# Mutating a minibinder against RNA polymerase sigma factor SigE

The starting design is a 68-residue minibinder that lays two helices against a mostly helical surface of its target, SigE.

Target sequence: MDNLQSWEEIVRAHSARVYHFAYRLTGNRHDAEDLTHDVFVRVFRYLHTYRPNTFEGWLYRITTNLFLDQIRHRRRLHIDELTSDLQHRLPAHDLDPAEAFDHRTLDPDVRGALAELDPRLRAAVVLRDIEALSYKQIAAVLGVEVGTVGSRVHRGRAHLRTTLAHRAPRPRALT

Starting design: VKEKIAKQKKVFLFHVRGNIAAMRASDNGQDNAPTQASMSYHLKQLTKTGKKLSALFLQEEADEAAAQ

Modelled complex:
């Protein structure tokens, strides 16, 4: 409803936040950039007719919904392509100067563990443990009951503990 | 209108990638005049393209309503 100049403020104020959140969900630069693009396209499509109670909450909801929709579409459409994309993403990139931005966003070990996690559990854990939203806020973002949020966070954390224990101090000496 | 929307989405994606690349360079200690100019350029283009997309989305809605 307001002045078109508010759109420049929206992009300036939120593009880094949306990208960082998208990177935490997708685990790679290319998919995070595409997701960020899709989020802002949707924001510009609906902002003139929609006044969210919290703009950040609305951004989280748009981003999460597009991410989960993308995963559902990928599972339907990319059965034959599944191996090439996953293999390309699985090798960890050595950090170079240009990737420091993404590294500050997400520890490489945590990124790898999140990439192995079921997308719905991943979204809940990222929203809770990295974005620091309350369970009530996450329930609103995901469109589920608070109890479902609690269950997803618990299950996601349990899986991450197992995966990250693989990267814990070396096993006891071979004896 | 659909073709115009698709074209503007491509332009928008190009500038999303450019803005993020400039933010990476700035965060990596390359916060210099060329990096700041690139960031400012892509931000302005995102805003311009976003305004075009919004107008095209409104036109699409109006065309659909008129067809009723």
């Amino acid at each position: 409803m307001d002045n078109l100049q508010s759109w420049e403020e929206i992009v300036r104020a939120h593009s880094a936040r949306v990208y960082h959140f998208a990177y935490r969900l997708t685990g790679n630069r290319h998919d995070a950039e595409d997701l960020t693009h899709d989020v802002f396209v949707r924001v510009f499509r609906y902002l003139h007719t929609y006044r969210p109670n919290t703009f950040e909450g609305w951004l989280y909801r748009i981003t999460t919904n597009l991410f989960l929709d993308q995963i559902r579409h990928r599972r339907r459409l990319h059965i034959d392509e599944l191996t090439s994309d996953l293999q390309h993403r699985l090798p960890a990139h050595d950090l170079d100067p240009a990737e420091a931005f993404d590294h500050r966003t997400l520890d490489p070990d945590v990124r790898g563990a999140l990439a192995e996690l079921d997308p719905r559990l991943r979204a809940a854990v990222v929203l809770r443990d990295i974005e620091a939203l309350s369970y009530k806020q996450i329930a609103a973002v995901l469109g589920v009951e608070v109890g479902t949020v609690g269950s997803r966070v618990h299950r996601g954390r349990a899986h991450l503990r197992t995966t990250l224990a693989h990267r814990a101090p070396r096993p006891r000496a071979l004896t | 209108v659909k073709e115009k929307i698709a074209k503007q989405k491509k332009v928008f994606l190009f500038h999303v990638r450019g803005n993020i690349a400039a933010m990476r360079a700035s965060d990596n200690g390359q916060d210099n005049a060329p990096t700041q100019a690139s960031m400012s350029y892509h931000l302005k283009q995102l805003t311009k393209t976003g305004k075009k997309l919004s107008a095209l989305f409104l036109q699409e809605e109006a065309d659909e309503a008129a067809a009723q």

Binder helix 1 runs past SigE's His37, Glu33 and Tyr19, while helix 2 covers SigE's Trp7, Val11 and Arg45. All structures and binding outcomes here are computational estimates, not measurements. Each variant is built on the baseline, the best design so far, and compared with it. Mutated residues always belong to the binder.

## Phe57 to Asp

Phe57, in helix 2, rests against SigE's Val41 and Arg45. Does aspartate bring a binding penalty?

Prediction: Yes, a large one. No reliable pose emerges, probably because a short, charged group cannot replace the ring's hydrophobic contact.

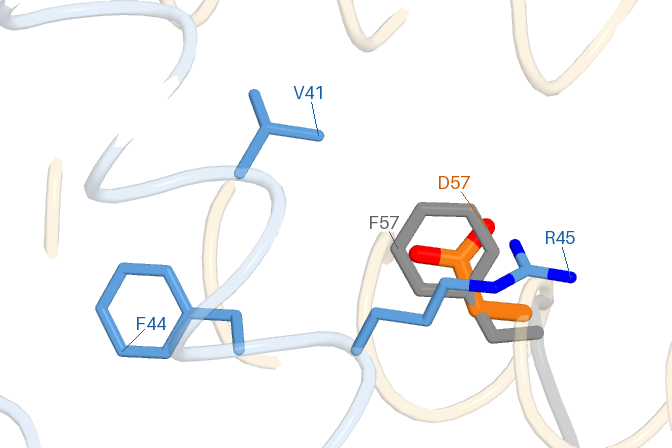
Phe57 to Asp, overlaid on the baseline pose, with the old side chain gray, the new one orange, and SigE's Val41, Phe44 and Arg45 blue. Each close-up shows one of several predicted models, with close polar atoms joined by dashes; the text follows the consensus of the predictions, so the two can differ.

## Asn28 to Trp

Asn28, in helix 1, grazes SigE's Pro97. Is the tryptophan variant a stronger binder than the baseline?

Prediction: No, weaker. Its placement is uncertain, and the large ring may not fit this edge of the interface.

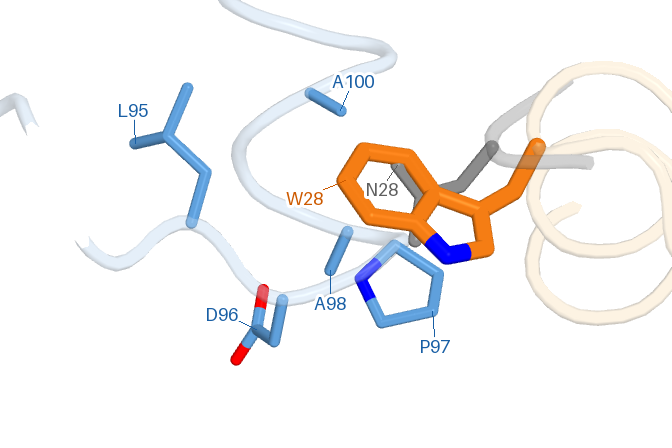
Asn28 to Trp, near SigE's Asp96, Pro97 and Ala98.

## Leu46 to Tyr

Leu46, in helix 2, contacts SigE's Val11. Does tyrosine diminish binding?

Prediction: Yes, greatly. There is no dependable pose; a rigid, polar-tipped ring may suit this small hydrophobic contact poorly.

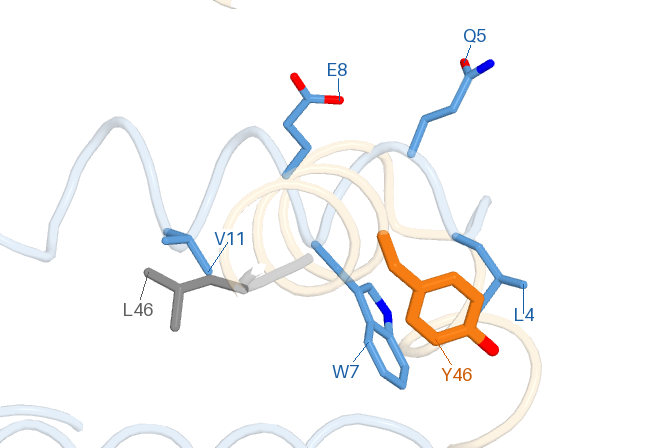
Leu46 to Tyr, overlaid on the baseline pose near SigE's Trp7 and Val11.

## Asp27 to Ile

Asp27, in helix 1, touches SigE's Phe101 and forms a salt bridge with its Arg104. Is there a binding cost to isoleucine?

Prediction: Yes, there is a cost. The pose becomes uncertain, perhaps because this position needs a polar side chain.

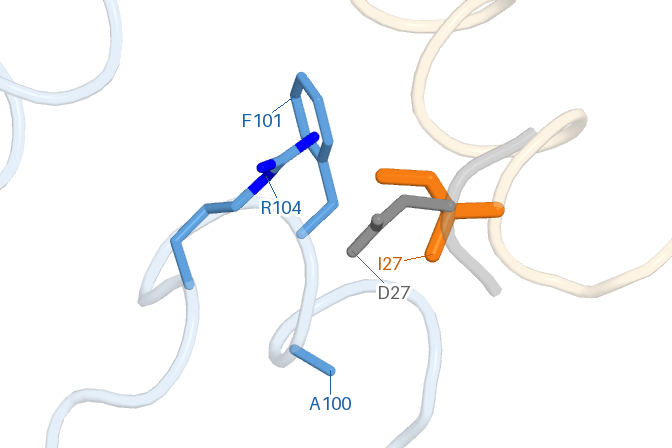
Asp27 to Ile, beside SigE's Phe101 and Arg104.

## Thr47 to Val

Thr47, in helix 2, sits against SigE's Trp7 and Glu8. Does valine make a stronger binder?

Prediction: Yes, far stronger, and this becomes the baseline. Val47 keeps both contacts and adds SigE's Leu4, while binder Ser54 gains a hydrogen bond to the target's Phe44 backbone. Swapping a hydroxyl for a methyl likely suits the hydrophobic surroundings with little change in size.

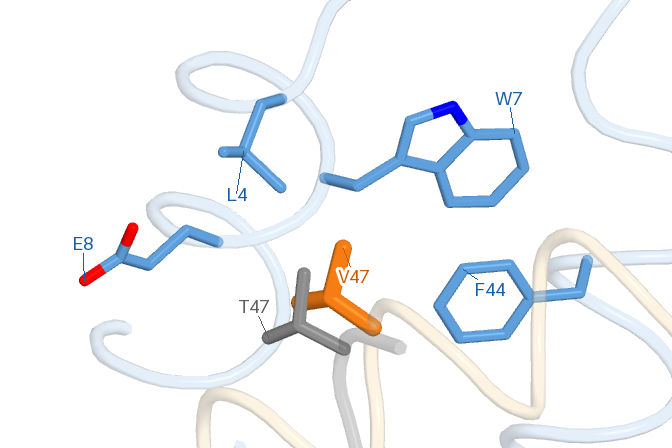
Thr47 to Val, among SigE's Leu4, Trp7 and Glu8.

## Arg17 to Lys and Asn28 to Leu

In helix 1, Arg17 forms salt bridges with SigE's Glu33 and Asp34 and a hydrogen bond with its His30. Asn28 now touches target Ala98. Is binding diminished with lysine and leucine?

Prediction: Yes, diminished. Lys17 touches target Glu33 but loses those polar bonds, and Leu28 only brushes target Pro97. The lost bonds may matter, though either mutation could be responsible.

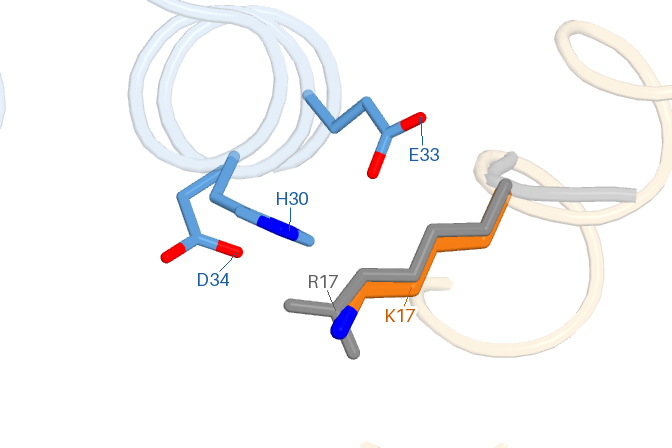
Arg17 to Lys, beside SigE's His30, Glu33 and Asp34.

## Arg24 to Lys

Arg24, in helix 1, hydrogen-bonds to SigE's Tyr19, pairs with its Glu33 and Asp102, and touches its Arg29, Ala98 and Phe101. Any binding penalty from lysine?

Prediction: Yes, a heavy one. Lys24 scarcely reaches target Tyr19 and Arg29, suggesting that positive charge cannot substitute for close contact.

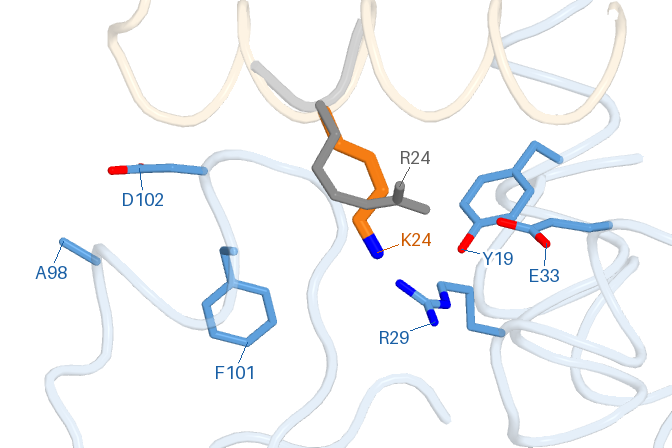
Arg24 to Lys, among SigE's Tyr19, Arg29, Glu33 and Asp102.

## Gly50 to Trp and Phe57 to Trp

In helix 2, Gly50 skims SigE's Phe44, and Phe57 covers target Val41 and Arg45. Do two tryptophans strengthen binding?

Prediction: No, they weaken it sharply. No convincing pose remains. Crowding is plausible, but cannot be assigned to either ring alone.

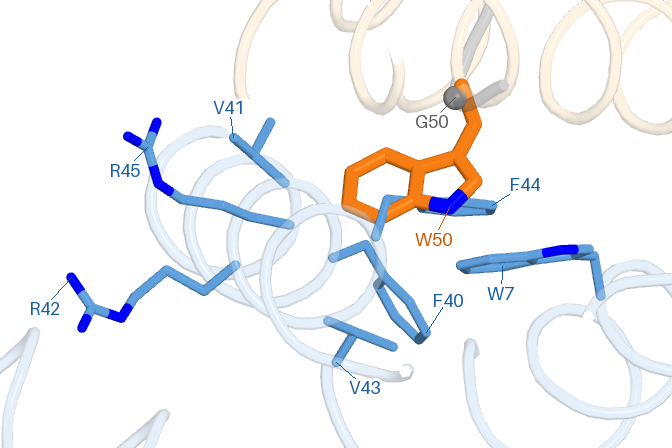
Gly50 to Trp, overlaid on the baseline pose near SigE's Trp7, Phe40 and Phe44.

## Met23 to Ile and Leu46 to Met

Met23, in helix 1, contacts SigE's Ser15, Ala16 and Phe101. Leu46 now only grazes target Val11 and Phe44. Do isoleucine and methionine diminish binding?

Prediction: No, they enhance it, and both join the baseline. Ile23 keeps target Ser15 and Ala16, and Met46 settles against target Val11. Binder Asn19 and Asp27 gain hydrogen bonds to SigE's Ser15 and His20, although Arg24 loses its bridge to target Glu33. The fit may be better overall, but neither mutation earns separate credit.

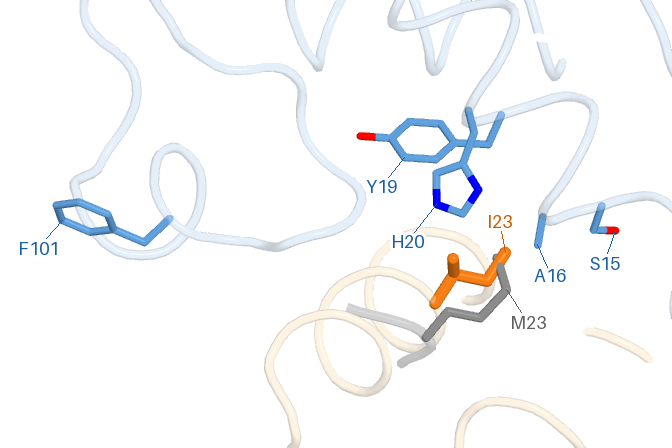
Met23 to Ile, near SigE's Ser15, Ala16 and Phe101.

## Phe12 to Tyr and Asn28 to Arg

Phe12, in helix 1, nestles among SigE's His37, Phe40, Val41 and Phe44. Asn28 brushes target Ala98 and Asp102. Do tyrosine and arginine carry a binding penalty?

Prediction: Yes, a large one. Tyr12 keeps the same neighbours, and Arg28 meets target Ala98. Burying a hydroxyl may be costly, though the arginine could also contribute.

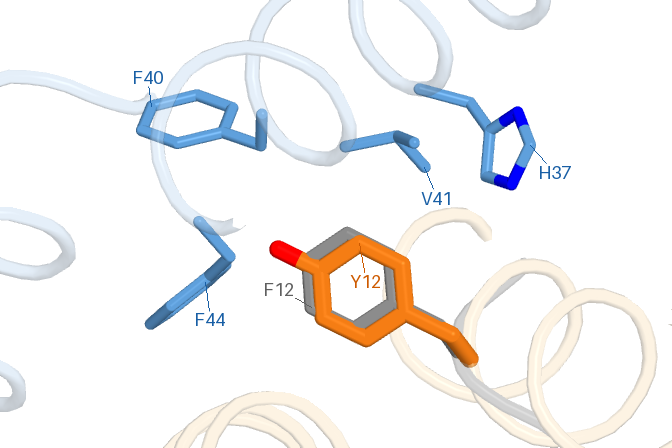
Phe12 to Tyr, among SigE's His37, Phe40, Val41 and Phe44.

## Lys9 to His

The backbone of Lys9, in helix 1, hydrogen-bonds to SigE's His37. Is the histidine variant a stronger binder?

Prediction: No, far weaker. His9 touches target Val41 instead, and binder Leu58 loses contact with target His48. Histidine has the same backbone, so the missing bond suggests a local shift.

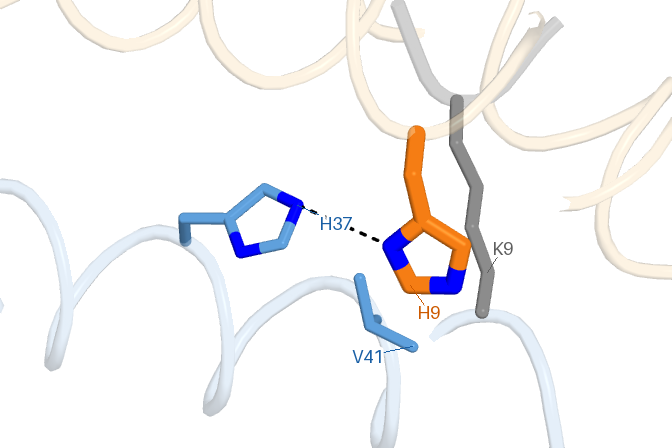
Lys9 to His, beside SigE's His37 and Val41.

## Ile20 to Trp

Ile20, in helix 1, lies against SigE's Tyr19, Glu33 and Thr36. Is binding diminished with tryptophan?

Prediction: Yes, severely. Trp20 meets target Ala16, Tyr19 and Phe101, while binder Asn19 and Ile23 lose their contacts. The ring probably pushes these neighbours off the target.

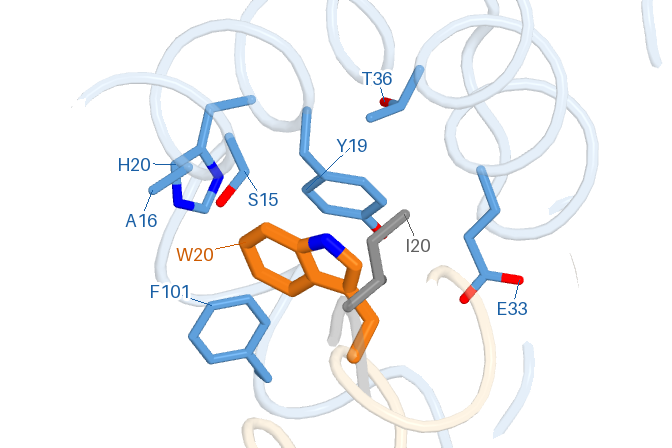
Ile20 to Trp, among SigE's Ala16, Tyr19, Thr36 and Phe101.

## Phe12 to Gln and Arg17 to Tyr

Phe12 occupies the patch around SigE's Phe40, and Arg17 pairs with target Glu33 and Asp34. Any binding cost from glutamine and tyrosine?

Prediction: Yes, a steep one. The binder cannot be placed reliably, which may reflect the lost hydrophobic anchor, the lost charge, or both.

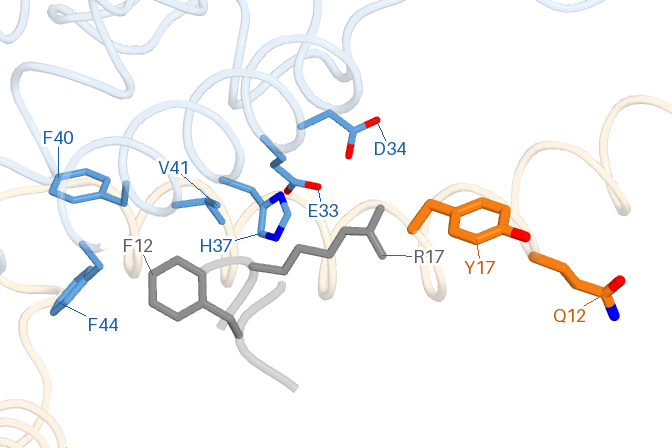
Phe12 to Gln and Arg17 to Tyr, overlaid on the baseline pose near SigE's Glu33, Asp34 and Phe40.

## Leu43 to Gln

Leu43, in helix 2, touches SigE's Glu8, Val11 and Arg12. Does glutamine give stronger binding?

Prediction: Yes, stronger, and it is carried forward. Gln43 retains target Val11 and Arg12, and binder Asp27 gains contact with target Asp102. An amide may suit the charged surroundings, but the contacts offer no clear explanation.

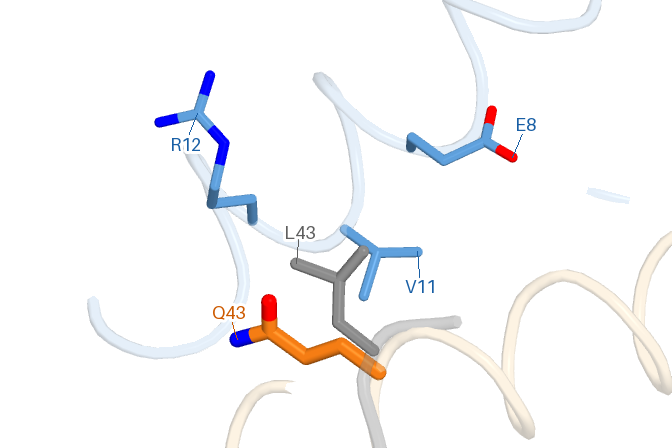
Leu43 to Gln, beside SigE's Glu8, Val11 and Arg12.

## Arg24 to Glu

Arg24 now leans on SigE's Tyr19 and like-charged Arg29 and pairs with its Asp96. Does glutamate diminish binding?

Prediction: No, binding is about the same, and the baseline keeps arginine. Glu24 loses the salt bridge but touches target Tyr19 and Arg29, hydrogen-bonding to the tyrosine. Given lysine's result on an earlier baseline, these contacts seem more important than charge.

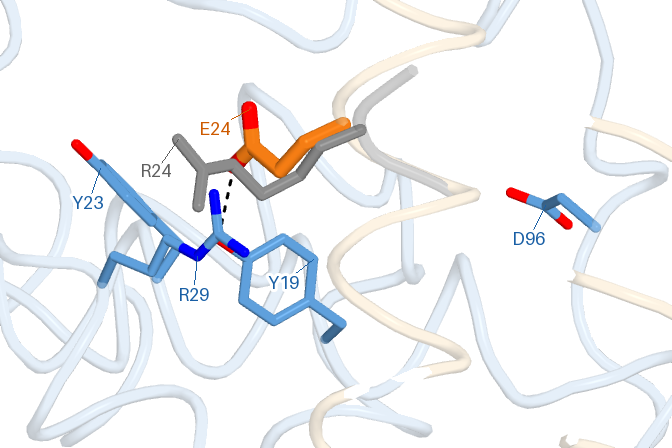
Arg24 to Glu, near SigE's Tyr19, Arg29 and Asp96.

## Gln43 to Tyr and Lys51 to Arg

In helix 2, Gln43 contacts SigE's Val11 and Arg12, and Lys51 rests on target Trp7. Any binding penalty from tyrosine and arginine?

Prediction: Yes, a penalty. Those contacts persist and Arg51 adds target Leu4, but binder Asn19 loses its hydrogen bond. Either mutation might be shifting the fit.

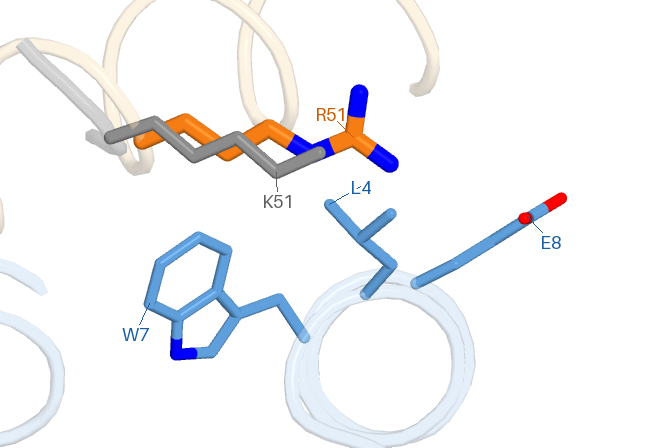
Lys51 to Arg, beside SigE's Leu4, Trp7 and Glu8.

## Phe57 to Met and Glu60 to Arg

Phe57 covers SigE's Val41 and Arg45, while Glu60, also in helix 2, pairs with that arginine. Do methionine and arginine make a stronger binder?

Prediction: No, a weaker one. Met57 keeps only target Val41, and Arg60 finds no lasting partner. Both losses may count, even though binder Glu61 takes over the salt bridge.

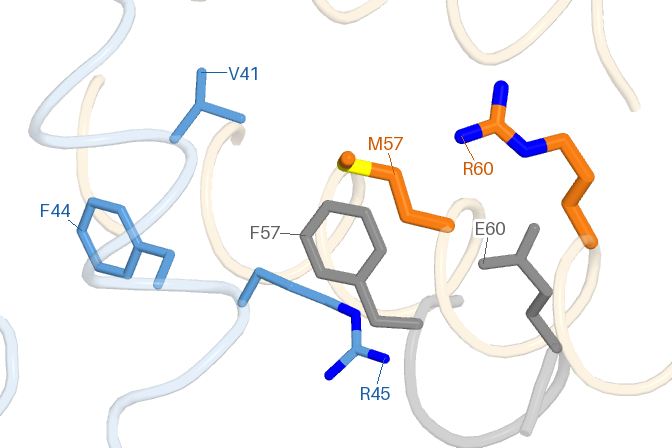
Phe57 to Met and Glu60 to Arg, near SigE's Val41, Phe44 and Arg45.

## Val47 to Tyr

Val47 now sits among SigE's Trp7, Glu8 and Val11. Is binding diminished with tyrosine?

Prediction: Yes, greatly. No trustworthy pose emerges, probably because the ring outgrows a space that accepts threonine or valine.

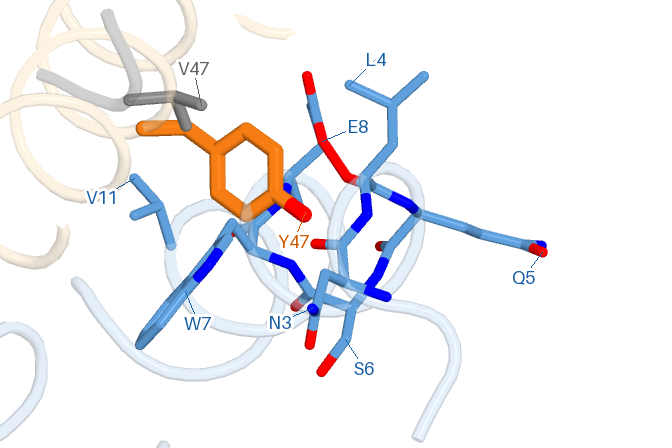
Val47 to Tyr, overlaid on the baseline pose near SigE's Trp7, Glu8 and Val11.

## What SigE wants from a binder

The best design combines Met23 to Ile, Leu43 to Gln, Leu46 to Met and Thr47 to Val. It has a confidently modelled interface and is predicted to bind far better than the start.

Final design: VKEKIAKQKKVFLFHVRGNIAAIRASDNGQDNAPTQASMSYHQKQMVKTGKKLSALFLQEEADEAAAQ

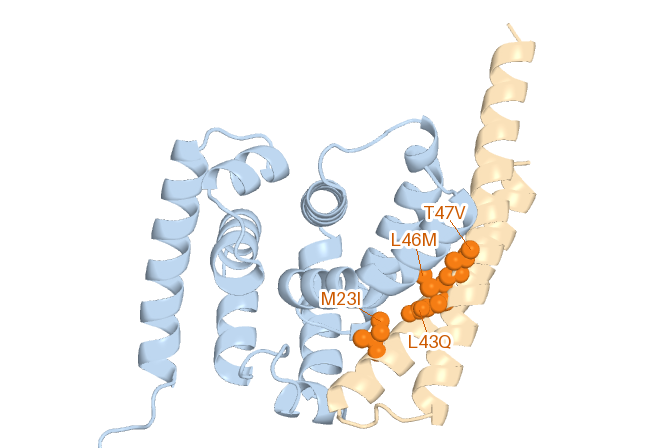
The final complex, with SigE pale blue, the binder pale orange and the mutated side chains as orange spheres.

On binder helix 1, the predictions favor Phe12 in the hydrophobic patch around SigE's Phe40 and Arg17 beside its acidic Glu33 and Asp34, though both are changed only in paired mutations. They also favor Lys9, a compact Ile20, a polar Asp27, and arginine or glutamate at 24 to reach target Tyr19 and Arg29.

On helix 2, they favor a small hydrophobic Val47 against SigE's Trp7, a polar Gln43, and Phe57 over target Val41 and Arg45. Met46 is supported only together with Ile23 on helix 1.

The predictions argue against aspartate at 57, lysine at 24, and new aromatic bulk at 20, 28, 46 or 47.